# Side-chain swaps in an antibody Fv against a Pseudohoeflea NUDIX protein

The target was a NUDIX domain-containing protein from Pseudohoeflea.

Target sequence: MNTETPRAVSAIVRRGEHYLLVLRANPPARNMYAFPGGRVDPNEDAKTAAMRELAEETGIIATEARAYATYDLTADRQADEPHYHLTVFEVTEPGTVEPVAMDDAAALGWFRISETGKLSMPASMHACFAKLAAGRV

Starting Fv, numbered sequentially along each chain: VH: EVQLQESGPGLVQPSQSLSITCTVSGFSGKVYRDHWVRQSPGKGLEWLGVIYIGPYTSYNAAFISRLSISKDNSKSQVFFKMNSLQTNDTAIYFCVRSYRRDYNLAYWGQGTLVTVSA VL: DVLMTQTPLSLPVSLGDQASISCRSSQTLLDYEGNNMLEWYLQKPGQSPKLLIYKLSNRYSGVPDRFSGSGSGTDFTLKISRVEAADLGVYYCFQNVRSPWTFGGGTKLEIK

In silico complex, binder last:
Amino acid sequence: MNTETPRAVSAIVRRGEHYLLVLRANPPARNMYAFPGGRVDPNEDAKTAAMRELAEETGIIATEARAYATYDLTADRQADEPHYHLTVFEVTEPGTVEPVAMDDAAALGWFRISETGKLSMPASMHACFAKLAAGRV
Amino acid sequence: EVQLQESGPGLVQPSQSLSITCTVSGFSGKVYRDHWVRQSPGKGLEWLGVIYIGPYTSYNAAFISRLSISKDNSKSQVFFKMNSLQTNDTAIYFCVRSYRRDYNLAYWGQGTLVTVSA
Amino acid sequence: DVLMTQTPLSLPVSLGDQASISCRSSQTLLDYEGNNMLEWYLQKPGQSPKLLIYKLSNRYSGVPDRFSGSGSGTDFTLKISRVEAADLGVYYCFQNVRSPWTFGGGTKLEIK
Repeated sequence: MNTETPRAVSAIVRRGEHYLLVLRANPPARNMYAFPGGRVDPNEDAKTAAMRELAEETGIIATEARAYATYDLTADRQADEPHYHLTVFEVTEPGTVEPVAMDDAAALGWFRISETGKLSMPASMHACFAKLAAGRV
Repeated sequence: EVQLQESGPGLVQPSQSLSITCTVSGFSGKVYRDHWVRQSPGKGLEWLGVIYIGPYTSYNAAFISRLSISKDNSKSQVFFKMNSLQTNDTAIYFCVRSYRRDYNLAYWGQGTLVTVSA
Repeated sequence: DVLMTQTPLSLPVSLGDQASISCRSSQTLLDYEGNNMLEWYLQKPGQSPKLLIYKLSNRYSGVPDRFSGSGSGTDFTLKISRVEAADLGVYYCFQNVRSPWTFGGGTKLEIK
């Protein structure tokens, strides 16, 4: 049996005071808002995976990413969903491409931190926004 | 239906670079990834690397120092470049498309034979 | 790298026979959801490999039900219940769960 906890990644895209969220079509966090993201492929590192997932879900091509926070997704788990170690990255991107919900994203939207409290989001997303709010931007 | 066609040089001398173009036709609307795989008498089938949506790539570590995969979406072409060829790089080179959610190597080109001969 | 070892190297059969091809991996092939990420491909002479089986036992579109995959742990088997001429060629197992993705060495299914 594979006993290793799989790695997941997500990408924080900020334009002004707004953050890009996608409505998840699939587990984990199905039917919840989260940063664009997914699992790390066997053949890639976590930084590349975050930028790749952003591109595949939204069409945004990032040029750089740096690790921002790490979460253990056992607190977010539904009974039938796998456990992940999540690394959240802040990305650098041109800000000129209008994102489009693609493939694994059912919808997308731009939200201020103040608007996120009423969204259906995993606990790790609420924790991440609390951290972002505490850090002045 | 998606179809892939490789175009390469056929014959290459040792220490030279190899360039292969994969032309893709057919549209599926799915998020895809394009891989390169080769087949040689000595090593059989070897996965070499992948290019995703955008410029992002991942390479088999054994080839990372000499392999570059790129693409031109406006021409529906994927490019394979490998430097410093040796005779044991003689192989049939395939481009292969997978879809993000499937992960299987379902769509293969015909392959192009590259012979590295001194 | 995950080593994929196939036996036998060559499997002579008569048409209509059952054939059984073995693949052994150096590590388990389970993904994060418990799926066995073992695939089987058939390559006929002069052709590219074609996908037969994915996630251990699922037949790809258009693959006849005489093909079945099974296994547990690191031991995997492809069975062909009634070999037809169209089934002749080289069979490869493949894993896509650990970097780099790796193929077995192949098993040639041929007429006695």

All structures and binding effects described here were predicted by computation, not measured.

## Step 1

When VH p.Tyr52Arg, VH p.Ile53Thr and VL p.Arg98His were made, the Fv was predicted to bind worse. VH Tyr52 had hydrogen-bonded to target Asp41 and rested against target Arg52. Arginine formed a salt bridge with the aspartate but brought two positive charges together, a plausible cost. VH Thr53 kept isoleucine's partners, and VL His98 lost only marginal contacts. The starting design remained the baseline.

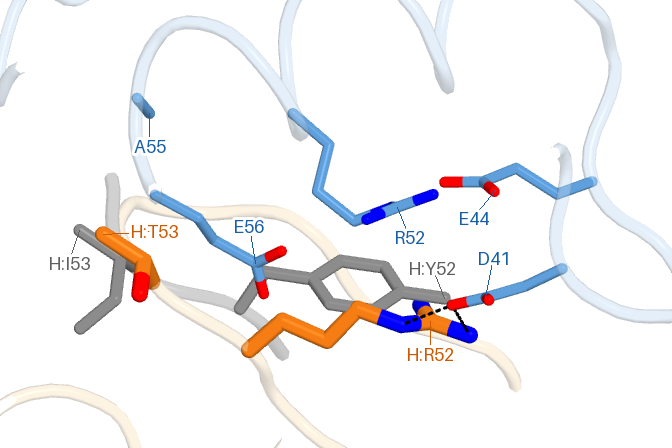
VH p.Tyr52Arg and p.Ile53Thr, with old side chains gray, new ones orange, and target Asp41, Arg52, Ala55 and Glu56 blue. Here and below, any dashes link polar atoms that lie close in one sampled model; the text counts only contacts that most of the models share.

## Step 2

Swapping in VL p.Asp31Ile and p.Pro100Asn gave a stronger predicted binder. VL Ile31 lay against target Glu4, whereas aspartate had had no steady partner. VL Asn100 hydrogen-bonded to target Asn43, which proline, lacking a polar side chain, had only grazed. Either contact could have helped, and both swaps entered the baseline.

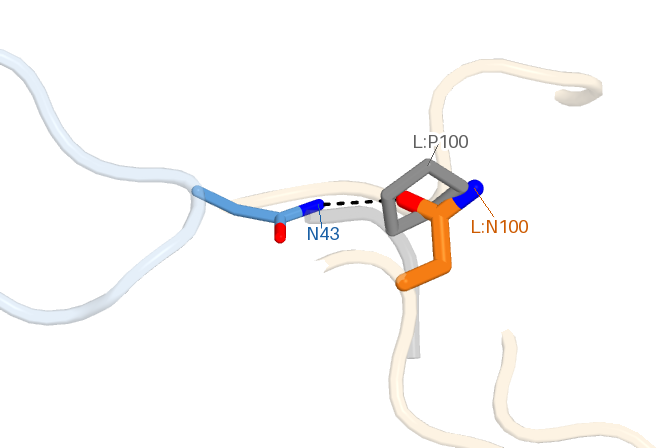
VL p.Pro100Asn beside target Asn43.

## Step 3

The consequence of VL p.Trp101Arg was strengthened binding in the model. Tryptophan had rested on target Pro42. Arginine hydrogen-bonded to that residue's backbone and, through its own backbone, to target Asn43. A flexible hydrogen-bond donor apparently suited this polar loop better than a bulky ring. The swap was carried forward.

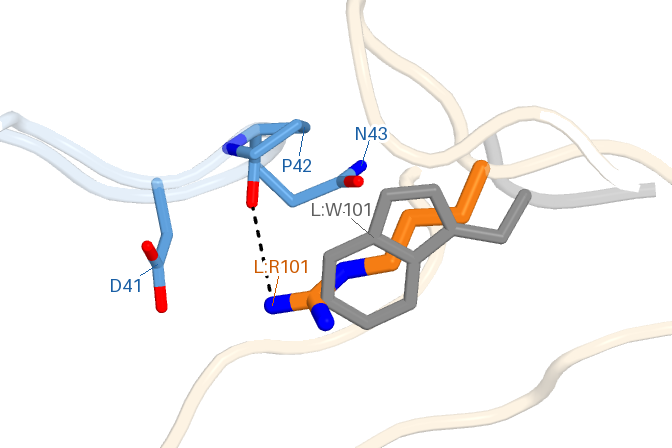
VL p.Trp101Arg with target Asp41, Pro42 and Asn43.

## Step 4

The net result of VH p.Thr57Lys, VH p.Leu105Phe and VL p.Gln27Asn was improved predicted binding. Their own contacts did not explain it: neither new VH residue touched the target steadily, and VL Asn27 only brushed target Asn2. Elsewhere, VH Arg33 gained a salt bridge to target Glu53 and VH Tyr56 reached target Ala55, suggesting an indirect effect. All three swaps joined the baseline.

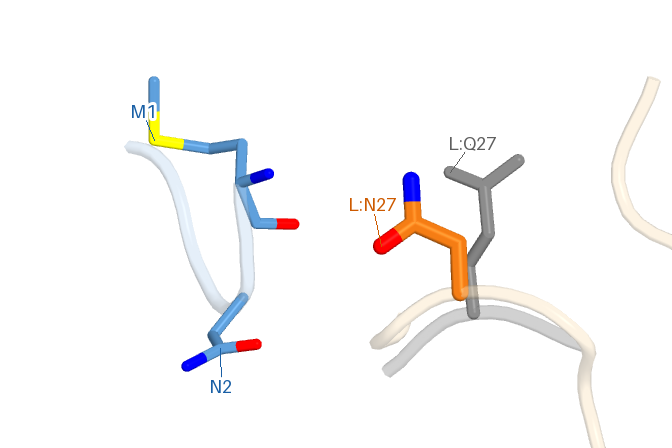
VL p.Gln27Asn near target Met1 and Asn2.

## Step 5

With VH p.Ile53Thr and VL p.Asn100Pro, computed affinity went down. VH Thr53 still met target Ala55 and Glu56, though threonine offers less nonpolar surface than isoleucine. Restoring VL Pro100 removed a hydrogen bond to target Asn43, which also lost its contacts with VH Ser58 and Tyr59. A looser hold on this asparagine may have contributed, and neither swap was kept.

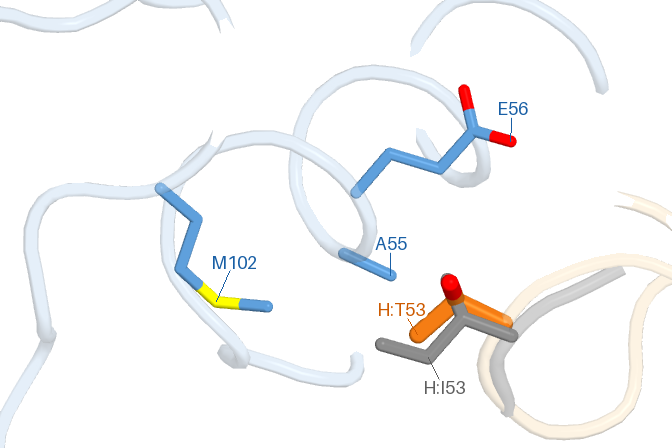
VH p.Ile53Thr with target Ala55, Glu56 and Met102.

## Step 6

On this target, VL p.Val97Leu, p.Asn100Pro and p.Arg101Trp amounted to a large predicted impairment. VL Leu97, like valine, scarcely reached target Pro42. VL Trp101 lay against that proline, as arginine did in the current baseline. The clearest local loss was the hydrogen bond from VL Asn100 to target Asn43. Undoing two earlier polar swaps together probably left CDR-L3 less suited to the target loop. The baseline stood.

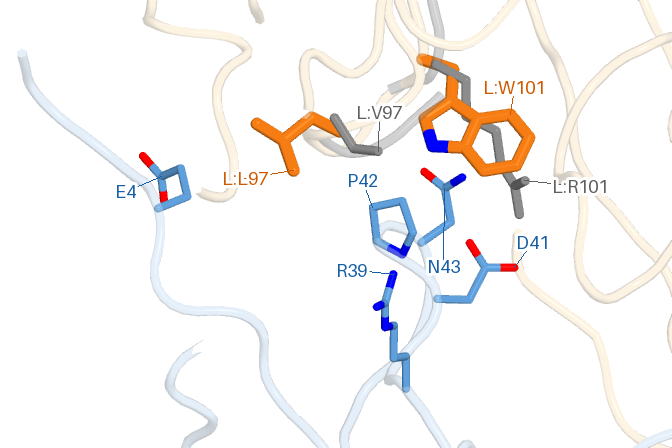
VL p.Arg101Trp and p.Val97Leu near target Asp41, Pro42 and Asn43.

## Step 7

When VH p.Tyr52Asn and VL p.Ile31Pro were made, the Fv was predicted to bind far worse. VH Asn52 still touched target Arg52 but lost the hydrogen bond to target Asp41, presumably for lack of reach. VL position 31 made only glancing contacts before and after, although proline could have constrained its loop. Both swaps were discarded.

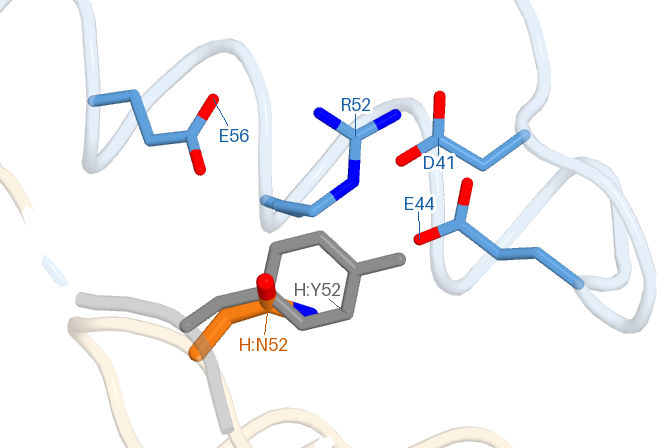
VH p.Tyr52Asn with target Asp41, Glu44, Arg52 and Glu56.

## Step 8

Swapping in VH p.Tyr52Lys, VH p.Ser58Tyr and VL p.Thr28Ile gave a weaker predicted binder. VH Lys52 formed salt bridges with target Asp41 and Glu44 but, like arginine in step 1, sat close to positively charged target Arg52. Replacing the small hydroxyl residues VH Ser58 and VL Thr28 removed hydrogen bonds to the backbones of target Asn43 and Asn2, respectively. The Fv also shifted on the target, making individual effects harder to separate. The baseline was unchanged.

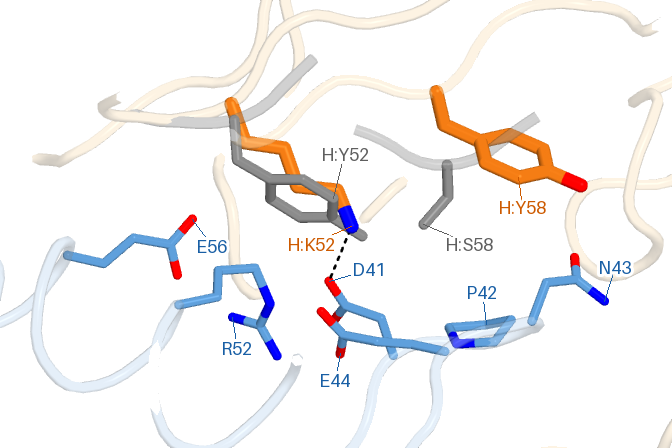
VH p.Tyr52Lys and p.Ser58Tyr with target Asp41, Asn43, Glu44 and Arg52.

## Step 9

The consequence of VH p.Arg33Lys with VL p.Gly34Met and p.Ser99Leu was greatly weakened binding in the model. VH Arg33 had formed salt bridges with target Asp41, Glu53 and Glu56, whereas lysine merely grazed the aspartate. Charge alone apparently could not replace arginine's broad guanidinium group. VL Leu99 also lost serine's hydrogen bond to the backbone of target Asn43, and VL Met34 found no steady partner. None was retained.

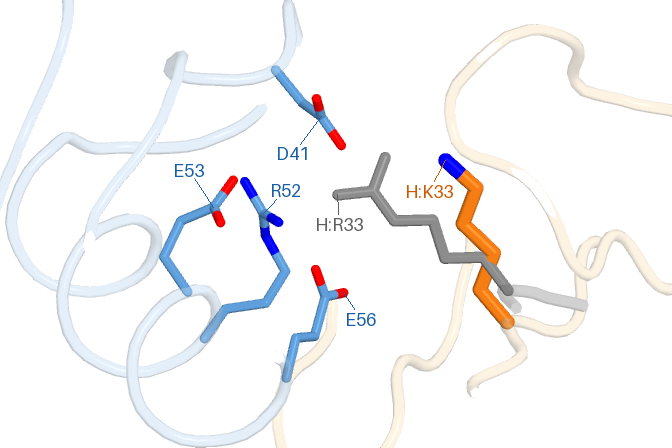
VH p.Arg33Lys among target Asp41, Arg52, Glu53 and Glu56.

## Step 10

The net result of VL p.Ile31Asp, p.Asn100Pro and p.Arg101Trp was much poorer predicted binding. These swaps reversed steps 2 and 3. VL Asp31 gained a salt bridge to target Arg39 and VL Trp101 stayed against target Pro42, but VL Pro100 gave up the hydrogen bond to target Asn43. Across the interface, VH Arg33 lost target Glu53. The new ion pair evidently did not compensate, and the baseline held.

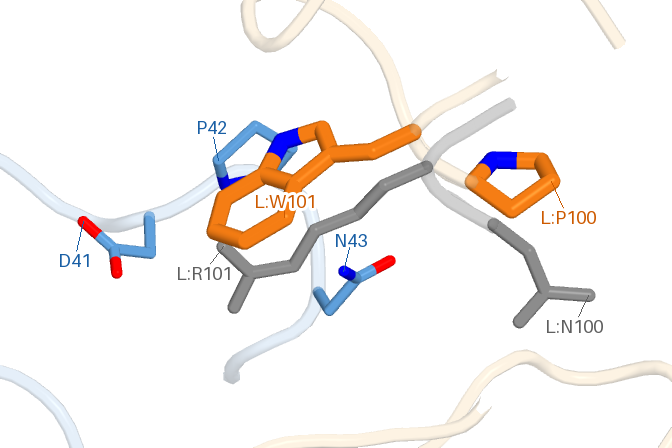
VL p.Arg101Trp and p.Asn100Pro beside target Asp41, Pro42 and Asn43.

## Step 11

With VH p.Arg33Lys, VL p.Tyr32Trp and VL p.Arg98Lys, computed affinity fell. The larger ring of VL Trp32 kept target Pro6, Arg39 and Tyr84 and added target Ala8 and Pro28. However, VH Lys33 paired only with target Asp41, and VL Lys98 lost the salt bridge to target Glu4. The lost ion pairs probably outweighed any benefit from extra packing, and the set was dropped.

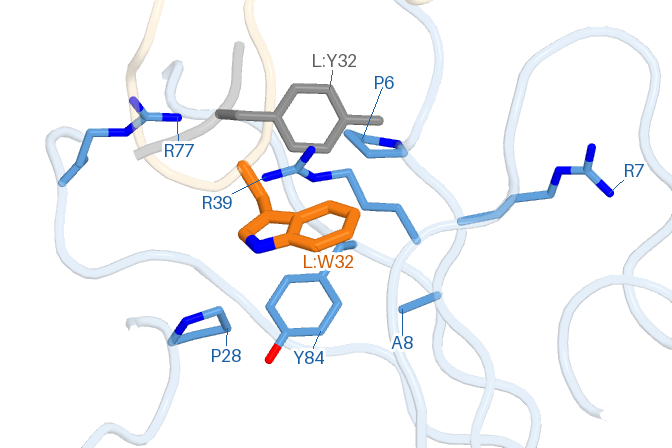
VL p.Tyr32Trp, with the old binder overlaid on the new pose, near target Pro6, Ala8, Pro28, Arg39 and Tyr84.

## Step 12

On this target, VH p.Val31His was a predicted impairment. Valine had fitted against target Glu56, Met102 and Asp103, while histidine kept only the last two. VH Arg33 also lost target Glu53, and VH Arg100 lost its hydrogen bond to the backbone of target Gly37. This isolated swap suggested that compact valine suited the site better than a polar ring, and valine stayed.

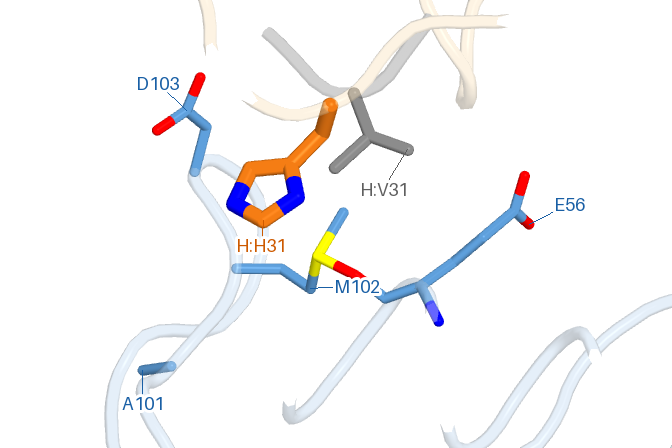
VH p.Val31His with target Glu56, Met102 and Asp103.

## Step 13

When VH p.Arg100Ile and VL p.Arg98Thr were made, the Fv was expected to bind worse. VH Arg100 had formed salt bridges with target Glu53, Glu56, Glu57 and Asp103. Uncharged isoleucine could only lean on the aspartate, while VL Thr98 forfeited the salt bridge to target Glu4. Removing positive partners from these acidic sites was the likely cost, and the baseline kept both arginines.

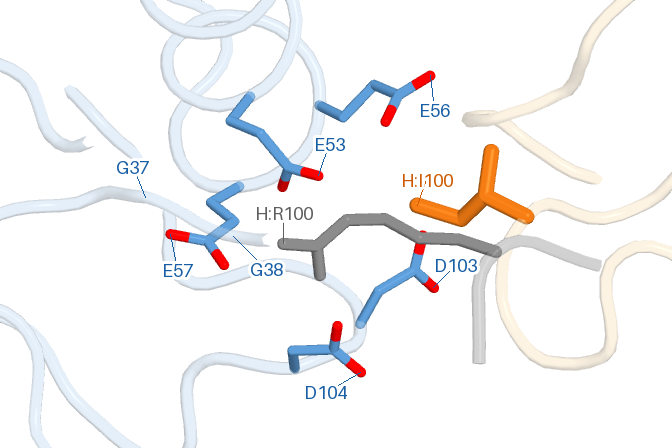
VH p.Arg100Ile among target Gly37, Glu53, Glu56, Glu57 and Asp103.

## Step 14

Swapping in VH p.Pro55Ile, p.Tyr56Gln and p.Tyr59Gln gave a far weaker predicted binder. VH Ile55 lost proline's contact with target Ile61. VH Gln56 kept target Met51 and Arg52 but exchanged target Ala55 for Thr48, and the backbone of VH Gln59 no longer hydrogen-bonded to target Asn43. Losing a rigid proline and two aromatic rings may have spoiled the fit of CDR-H2. The swaps were not adopted.

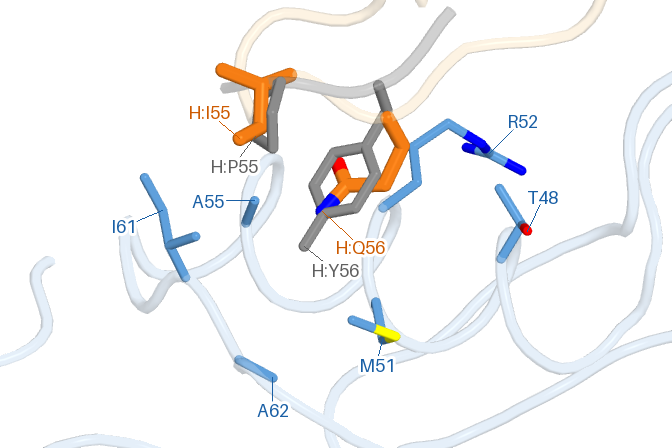
VH p.Tyr56Gln and p.Pro55Ile with target Thr48, Met51, Arg52, Ala55 and Ile61.

## Step 15

The consequence of VH p.Ile53Thr, VH p.Phe105Leu and VL p.Asn27Gln was weakened predicted binding. Direct contacts explained little: VH Thr53 kept target Ala55 and Glu56, VH position 105 still had no steady partner, and VL Gln27 lost only a faint touch on target Asn2. Partly reversing step 4 may have acted indirectly, since the salt bridge from VH Arg33 to target Glu53 disappeared. The baseline was retained.

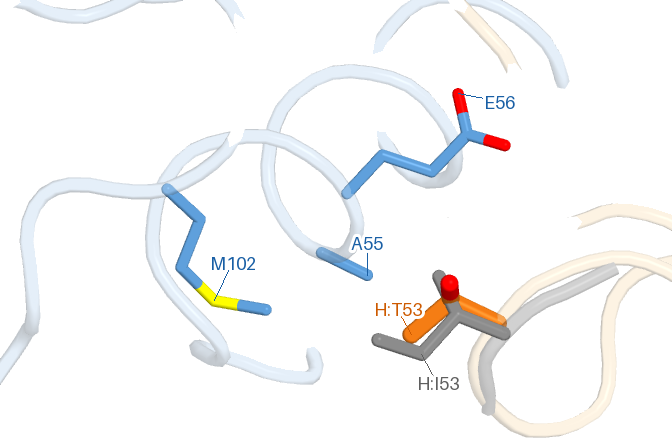
VH p.Ile53Thr beside target Ala55, Glu56 and Met102.

## The resulting design

The best design was the baseline set in step 4, predicted to bind far better than the start and modelled with a confident interface. It carried VH p.Thr57Lys and p.Leu105Phe, together with VL p.Gln27Asn, p.Asp31Ile, p.Pro100Asn and p.Trp101Arg.

Final Fv: VH: EVQLQESGPGLVQPSQSLSITCTVSGFSGKVYRDHWVRQSPGKGLEWLGVIYIGPYKSYNAAFISRLSISKDNSKSQVFFKMNSLQTNDTAIYFCVRSYRRDYNFAYWGQGTLVTVSA VL: DVLMTQTPLSLPVSLGDQASISCRSSNTLLIYEGNNMLEWYLQKPGQSPKLLIYKLSNRYSGVPDRFSGSGSGTDFTLKISRVEAADLGVYYCFQNVRSNRTFGGGTKLEIK

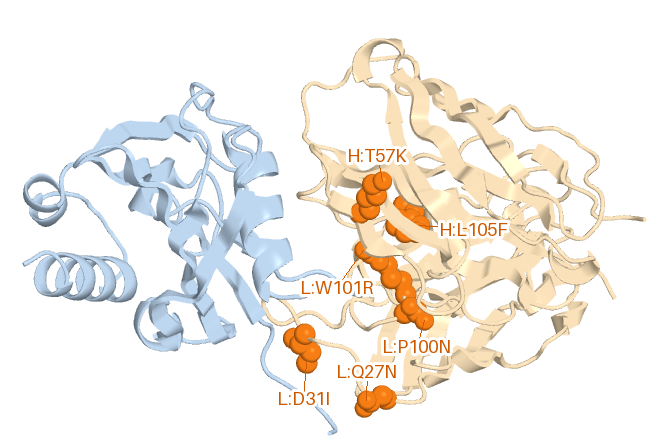
The final complex, with the target pale blue, the binder pale orange and side chains that differ from the start as orange spheres.

## What the predictions favored

The predictions favored arginines facing the target's acidic residues: VH Arg33 at target Asp41, Glu53 and Glu56, VH Arg100 at target Glu53, Glu56, Glu57 and Asp103, and VL Arg98 at target Glu4. Along the target helix bearing Arg52 and Glu56 and the loop after it, they favored nonpolar VH Val31, Ile53 and Pro55 and aromatic VH Tyr52 and Tyr56. At target Pro42 and Asn43, they favored polar side chains: small VH Ser58, VL Ser99 and VL Asn100, and the longer VL Arg101.

Designs fared worse with lysine at VH 33, a positive or short side chain at VH 52, threonine at VH 53, histidine at VH 31, bulky replacements for the two serines, or proline and tryptophan at VL 100 and 101. Only VH 31 and VL 101 were changed alone, so the other preferences were inferred from grouped swaps. Overall, the predictions favored keeping the arginine network and the hydrogen bonds to target Asn43 over trading them for new contacts elsewhere.